Side-chain changes in a minibinder against ribosomal RNA large subunit methyltransferase H

Target sequence: MAKIKIVVVGRTKEGFLRKGEAFYLERLKRYITAEWMEVKPSKIRKGSRESDIMAEEGRAIETGITKRDHVIAMDPSGKMYDSPGLAERINKLLSSTDRLVFITGGPLGLSRQAISSAHEVLSLSPLTFTHEMARLVLLEQLYRAFTIMRGEKYHK

Starting binder sequence: HLTPREQKEQRARIAYVERMRRMARVFTEAMEPLTPESAEALEALYRAMDRFDREGHTKELYDAAFAAFYEFLKALLTQ

The two are predicted to dock like this:
Amino acid sequence: MAKIKIVVVGRTKEGFLRKGEAFYLERLKRYITAEWMEVKPSKIRKGSRESDIMAEEGRAIETGITKRDHVIAMDPSGKMYDSPGLAERINKLLSSTDRLVFITGGPLGLSRQAISSAHEVLSLSPLTFTHEMARLVLLEQLYRAFTIMRGEKYHK
Amino acid sequence: HLTPREQKEQRARIAYVERMRRMARVFTEAMEPLTPESAEALEALYRAMDRFDREGHTKELYDAAFAAFYEFLKALLTQ
């Protein structure tokens, strides 16, 4: 049975954003088994290079992925879809893949290695979001995609 | 006159403001009744989104709508 997994770096700190995450994650779970995994963020230290922070977080993300997974990296460089297009793409992937794994970066974004290793790269928007706000947007877009697949209303 | 990159960004702003409207309706319905603070934040959000629609899809008006949306979510989801 097909599943979705969402891997994020660190727990969402803003309490109201956590409530928004729970709201959409609960609704998403009505359509499909969905797993939310929070990996440990890299601690930013004096003298730390951004590439080292991103690489450490990339390794943590890898612990949530298996060889059988179809991995979708979230990055502004990725392909953008409108909502019907995203629904069509996810539906096709779910028919041929046991588990889709969406990986998201921390405040600095995903490492180049994580992006290049993914099967696909998806963009939510050319606009810049904070990493925590991007989580809420991703969940909303996924939920909308499933409502489209099932022919159900979700306010237009 | 917009460049191709600027046109893409403008379309993205339009799409995201539409998303803000949808999320605001869904969250409002789920969290009724609204406190006076949440109702005020919702009104401010609609004003900012309406200005964006009426006065141009600029980055400045988008940023104002986004700020109002963030404050609305904060007010509503902590009431």

The target is bacterial ribosomal RNA large subunit methyltransferase H, and the binder is a helical miniprotein of 79 residues. All structures and binding outcomes here are predictions, with no experimental measurement behind them.

The site on the target is largely hydrophobic. One helical stretch presents F16, K19, G20, F23 and Y24, and another presents M133, L136 and V137, followed by the polar E140, Q141 and R144. Loops add P126, L127 and F129, along with Y154 and H155 near the C terminus. Binder helix 1 runs from the target's P126 loop past E140 to F23 and H155, while binder helix 3 lies against target L127, M133, F16 and K19. Each step mutates the best design so far, called the parent, and is judged against it.

1. F27->Y adds a hydroxyl to a helix 1 ring that rests against target G20, F23 and Y24. Computed binding goes down sharply, and the starting design remains the parent. The variant has no reliable placement on the target, so its contacts cannot be read. One possibility is that the hydroxyl is costly to bury against this mostly nonpolar surface.

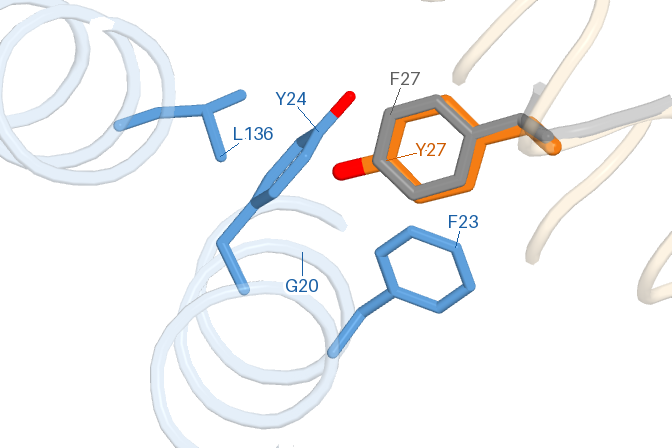
Binder F27->Y beside target G20, F23, Y24 and L136, with the old side chain in gray, the new one in orange and target residues in blue. Dashes in these pictures mark polar contacts in a single prediction; the description keeps to bonds found in a majority of the models.

2. M23->R puts a charge in place of a helix 1 methionine that touches target L136 and E140. The result is a large predicted loss, and methionine stays. No trustworthy bound arrangement emerges. Although arginine could in principle pair with target E140, it would probably have to shed water next to L136, where a neutral side chain sits more comfortably.

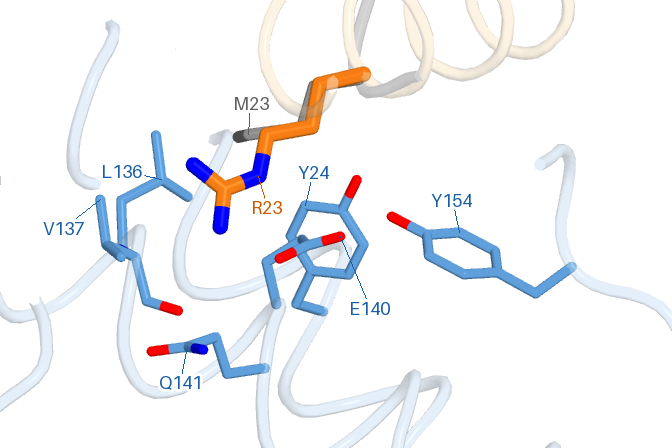
Binder M23->R, overlaid on the parent's pose, among target Y24, L136, V137 and E140.

3. Y70->F removes the hydroxyl from a helix 3 tyrosine lying against target F16. This variant is predicted to bind far more weakly and is dropped. Its position on the target becomes uncertain, and the parent's contacts show no hydrogen bond from that hydroxyl to explain the loss.

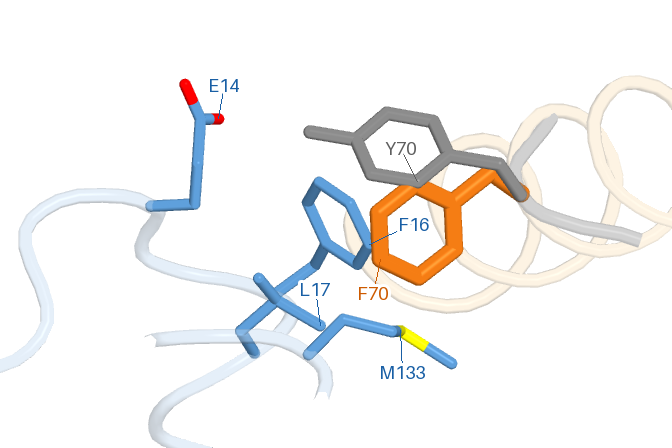
Binder Y70->F, overlaid on the parent's pose, near target E14, F16, L17 and M133.

4. R22->K keeps the positive charge at a helix 1 position that contacts target Y154, H155 and the similarly charged R144. It comes out far behind in the prediction, so arginine is retained. The complex is too uncertain to inspect, but lysine may be a poor substitute for the broad, flat guanidinium group beside those rings.

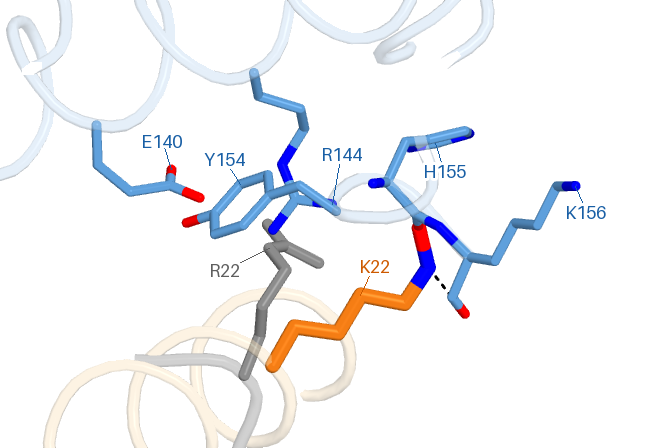
Binder R22->K with target E140, R144, Y154 and H155.

5. L73->I swaps isomers at a helix 3 residue that meets target F16. The mutation is predicted to impair binding severely and is not kept. Again there is no dependable model of the complex. Moving the branch closer to the backbone may spoil the fit, though so many large losses from modest changes also suggest that the starting interface has little margin.

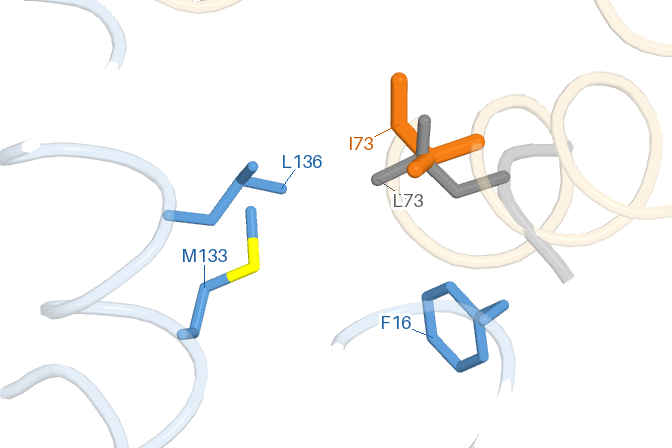
Binder L73->I with target F16, M133 and L136.

6. E9->Y replaces a glutamate early in helix 1 that only grazes target L127. Computed binding goes up strongly, and this variant becomes the parent. The tyrosine lies against target P126, while elsewhere binder R25 gives up its hydrogen bond to the backbone of target K156. Aromatic rings sit well on proline, so the likely benefit is better coverage of a nonpolar loop that offers a carboxylate very little.

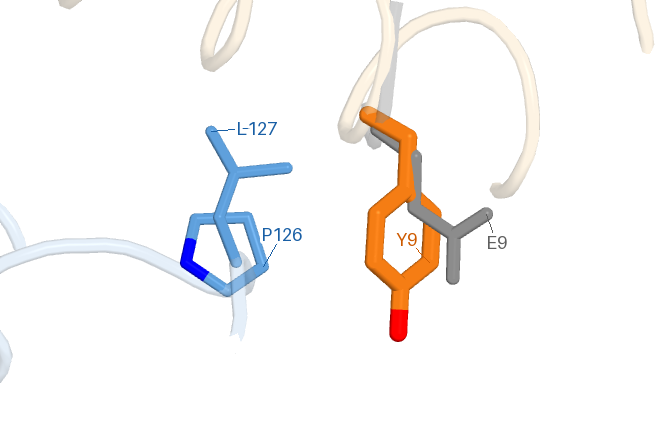
Binder E9->Y next to target P126 and L127.

7. F27->S, made in the parent that now carries Y9, takes away the ring that spans target G20, F23 and Y24. A large predicted loss follows, and phenylalanine stays. Serine makes only glancing contact with target F23, which suggests that this parent depends on the hydrophobic surface that the ring buries.

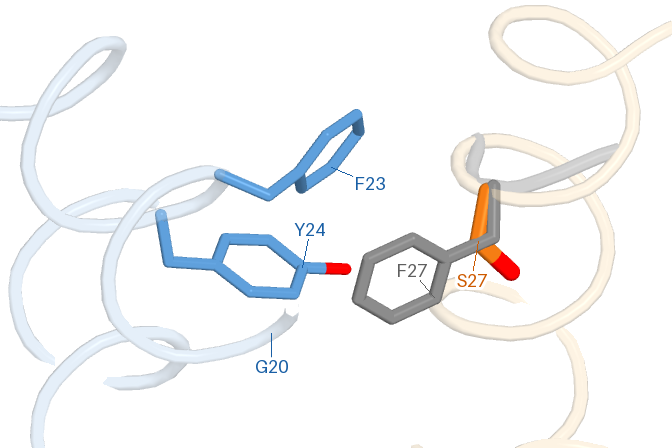
Binder F27->S facing target G20, F23 and Y24.

8. V26->L enlarges a helix 1 side chain that touches target F23 and Y154. Predicted binding is essentially unchanged, so the parent stands. Leucine keeps both neighbours and also reaches target Y24, but binder K8 loses contact with target M80. There seems to be room for the extra carbon, without any net reward for filling it.

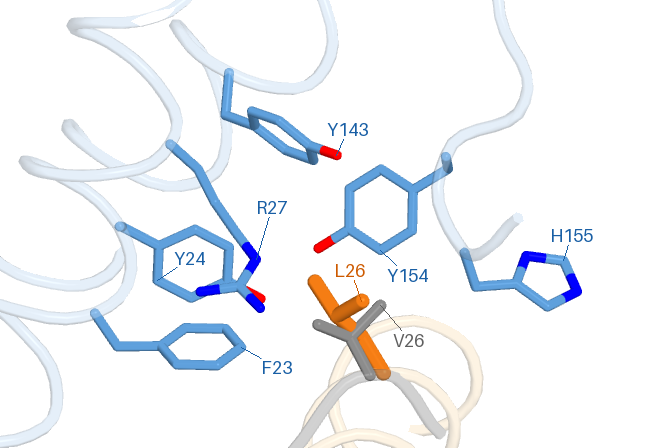
Binder V26->L among target F23, Y24, Y154 and H155.

9. Y70->I exchanges the helix 3 ring on target F16 for a shorter, branched side chain. The variant falls far behind in the prediction and is set aside. Isoleucine just brushes target F16 and M133, and the return of the hydrogen bond from binder R25 to the target K156 backbone does not compensate. Lost packing is a plausible cause in this parent, although step 3 shows that keeping a ring is not always sufficient.

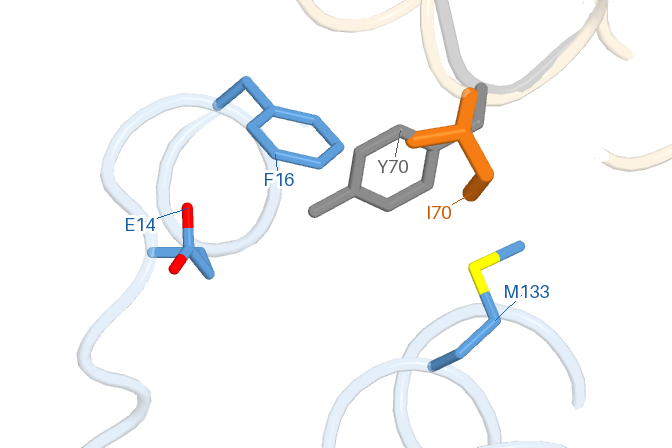
Binder Y70->I near target E14, F16 and M133.

10. R22->K is tried in the Y9 parent, where the arginine forms a salt bridge with target E140, touches Y154 and sits close to R144. Computed binding goes down, and arginine is kept. Lysine still meets target Y154 and remains near R144, but it makes no bridge to E140. It probably pays for the nearby positive charge without the offsetting ion pair.

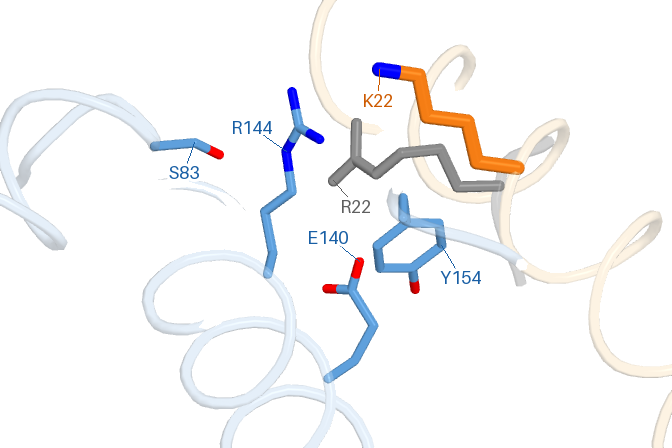
Binder R22->K with target S83, E140, R144 and Y154.

11. F66->Y adds a hydroxyl to the helix 3 ring that contacts target M133. This design is predicted to bind more tightly and takes over as parent. The tyrosine holds on to target M133 and extends to F129, while binder R22 loses its salt bridge with target E140. The longer side chain may close a gap beside the loop, apparently gaining enough to outweigh that loss.

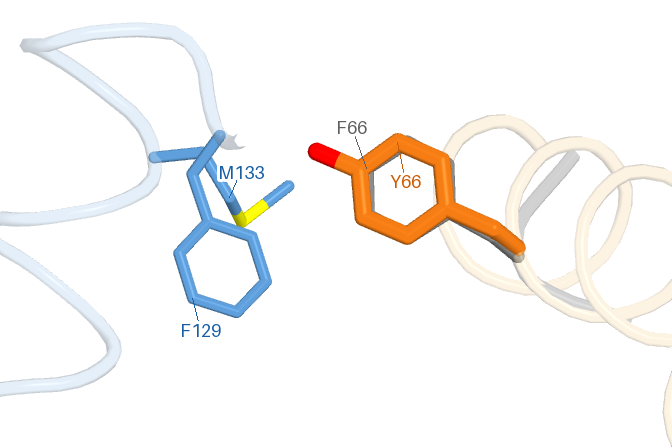
Binder F66->Y beside target F129 and M133.

12. Y9->M substitutes a flexible thioether chain for the ring on target P126. The two designs come out about level in the prediction, and tyrosine is carried forward. Methionine touches both target P126 and L127. Taken with step 6, this suggests that the position needs a sizeable, largely nonpolar side chain, which does not have to be aromatic.

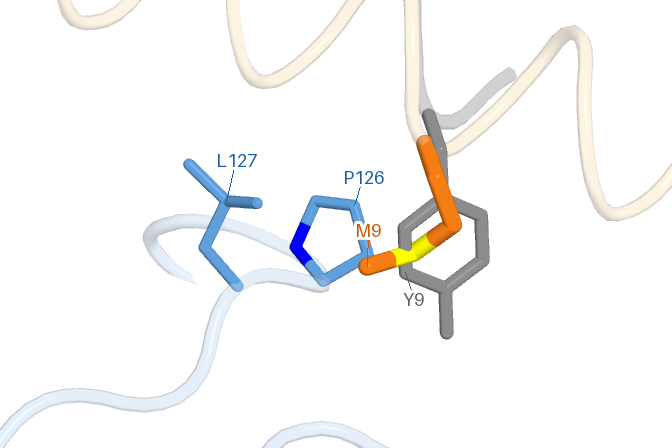
Binder Y9->M next to target P126 and L127.

13. Y16->M replaces a helix 1 ring that sits against target F129 and V137. The mutation is predicted to improve binding, and it joins Y9 and Y66 in the parent. Methionine keeps both contacts and adds target L127. Nearby, binder R19 trades its contact with target Q141 for V137, and binder R22 recovers its salt bridge with target E140. A slimmer, flexible chain probably follows this hydrophobic surface better and lets the neighbouring arginines settle.

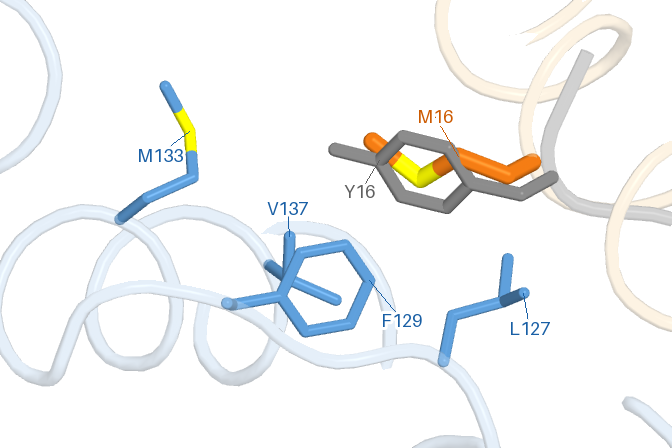
Binder Y16->M among target L127, F129, M133 and V137.

14. L77->I shifts the branch point of a residue at the end of helix 3 that contacts target F16 and K19. The variant is predicted to bind more weakly, so leucine remains. Isoleucine keeps those neighbours and even adds target G15, so the contacts alone do not account for the result. As at binder position 73, a beta-branched residue may suit the helix or the local shape less well.

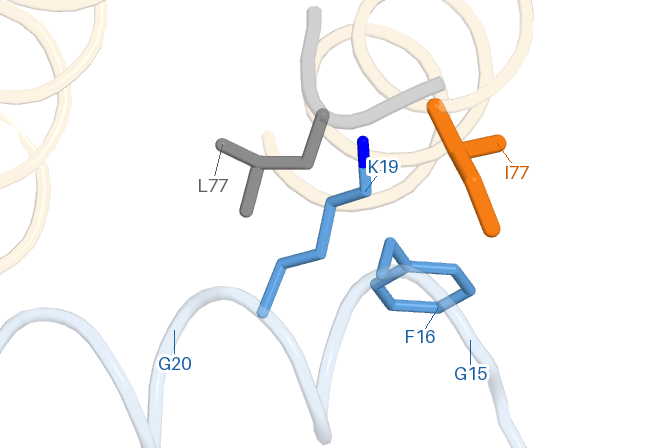
Binder L77->I with target G15, F16, K19 and G20.

15. A12->Q puts a longer, polar side chain where a helix 1 methyl group meets target P126 and L127. This brings a predicted loss, and alanine is retained. Glutamine keeps both contacts and reaches target M80, but binder K8 comes away from P126. Alanine probably allows the helix a close approach to the loop, which the bulkier amide disturbs.

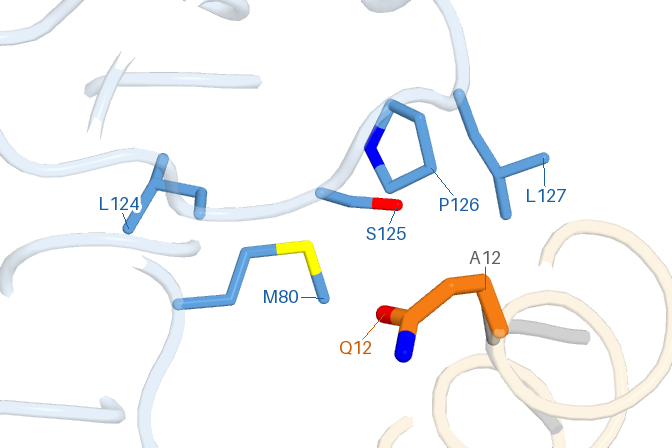
Binder A12->Q beside target M80, S125, P126 and L127.

16. F27->S returns, this time in the parent with Y9, M16 and Y66, where the ring still covers target G20, F23 and Y24. Computed binding hardly moves, and the parent keeps phenylalanine. Serine contacts only target F23, and binder L77 loses touch with target K19. The contrast with step 7 is not explained by these contacts. Perhaps binder M16 and Y66 now secure the complex well enough to make the ring less important.

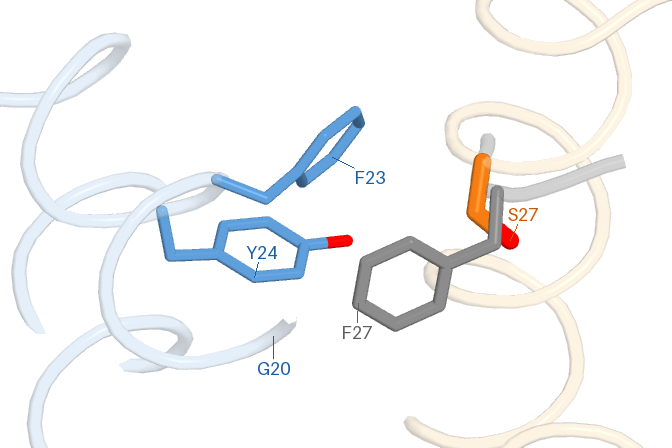
Binder F27->S with target G20, F23 and Y24.

17. Y70->I is also revisited, with the tyrosine now lying against both target F16 and M133. The prediction shows no clear difference, and tyrosine stays. Isoleucine again only skims those two residues, while binder F69 picks up a contact with target M133. That contact may compensate, or the improved parent may simply absorb a change that was costly in step 9.

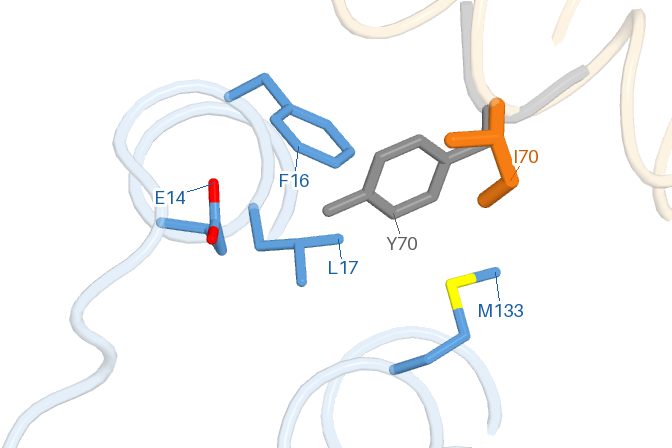
Binder Y70->I near target E14, F16, L17 and M133.

18. D50->E lengthens an acidic side chain on helix 2 that has no consistent contact with the target. Predicted binding stays about the same, and the mutation is not adopted. Glutamate finds no lasting partner on the target either, as expected for a conservative change away from the interface.

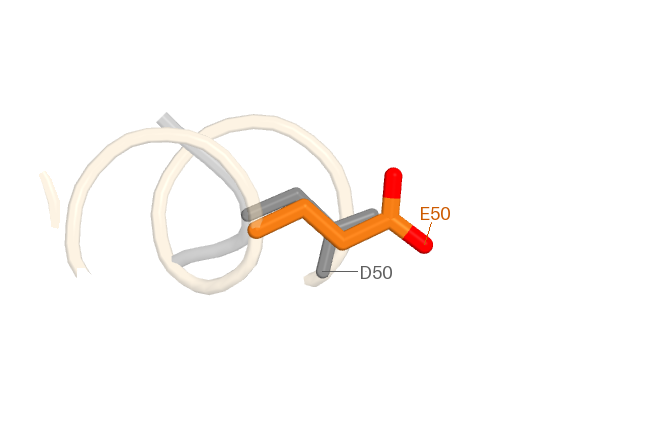
Binder D50->E, with no target residue near enough to be drawn.

19. R25->K exchanges one basic residue for another where helix 1 touches target H155. There is neither a predicted gain nor a loss to speak of, so the parent is unchanged. Lysine makes the same contact, which suggests that the guanidinium group has no special role here.

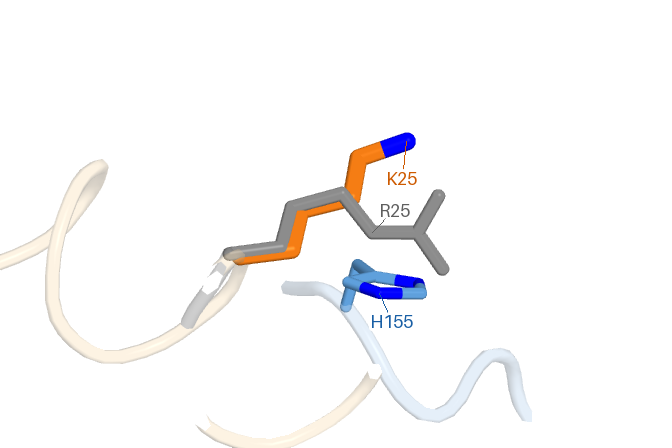
Binder R25->K beside target H155.

The best design of the series is the one from step 13, carrying E9->Y + Y16->M + F66->Y. It is predicted to bind far more tightly than the starting design, and its interface is modelled with confidence.

Final binder sequence: HLTPREQKYQRARIAMVERMRRMARVFTEAMEPLTPESAEALEALYRAMDRFDREGHTKELYDAAYAAFYEFLKALLTQ

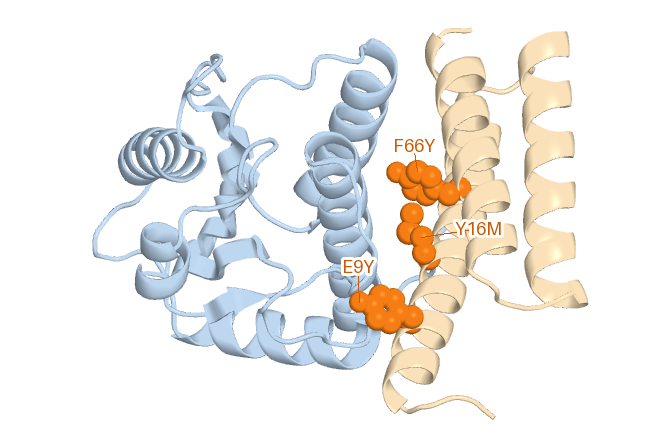
The whole final complex, with the target in pale blue, the binder in pale orange and the side chains from E9->Y + Y16->M + F66->Y as orange spheres.

Against this target, the predictions favor fuller coverage of the hydrophobic patch formed by target P126, L127, F129, M133 and V137, where all three retained mutations lie. On the binder, that means tyrosine or methionine over glutamate at position 9, methionine over tyrosine at 16, and tyrosine over phenylalanine at 66. Position 12 does better with a small alanine than with glutamine, even though glutamine touches more of the target.

Around target E140, the favored arrangement has binder R19 and R22 forming salt bridges, with a neutral M23 reaching target L136. Arginine is preferred to lysine at binder position 22 in both parents tested, whereas either serves at 25. Binder R19 is never varied, so its role rests on the modelled contacts alone.

Along the target helix bearing F16 and F23, the predictions favor leucine at binder positions 73 and 77 and accept valine or leucine at 26. Binder F27 and Y70 are the safest choices, since serine at 27 and isoleucine at 70 are tolerated only once M16 and Y66 are in place. The other binder changes to avoid are isoleucine at 73 or 77, arginine at 23, tyrosine at 27 and phenylalanine at 70. Of these, all but isoleucine at 77 are tested only in the starting design, and their predicted cost may be smaller in a better-anchored parent.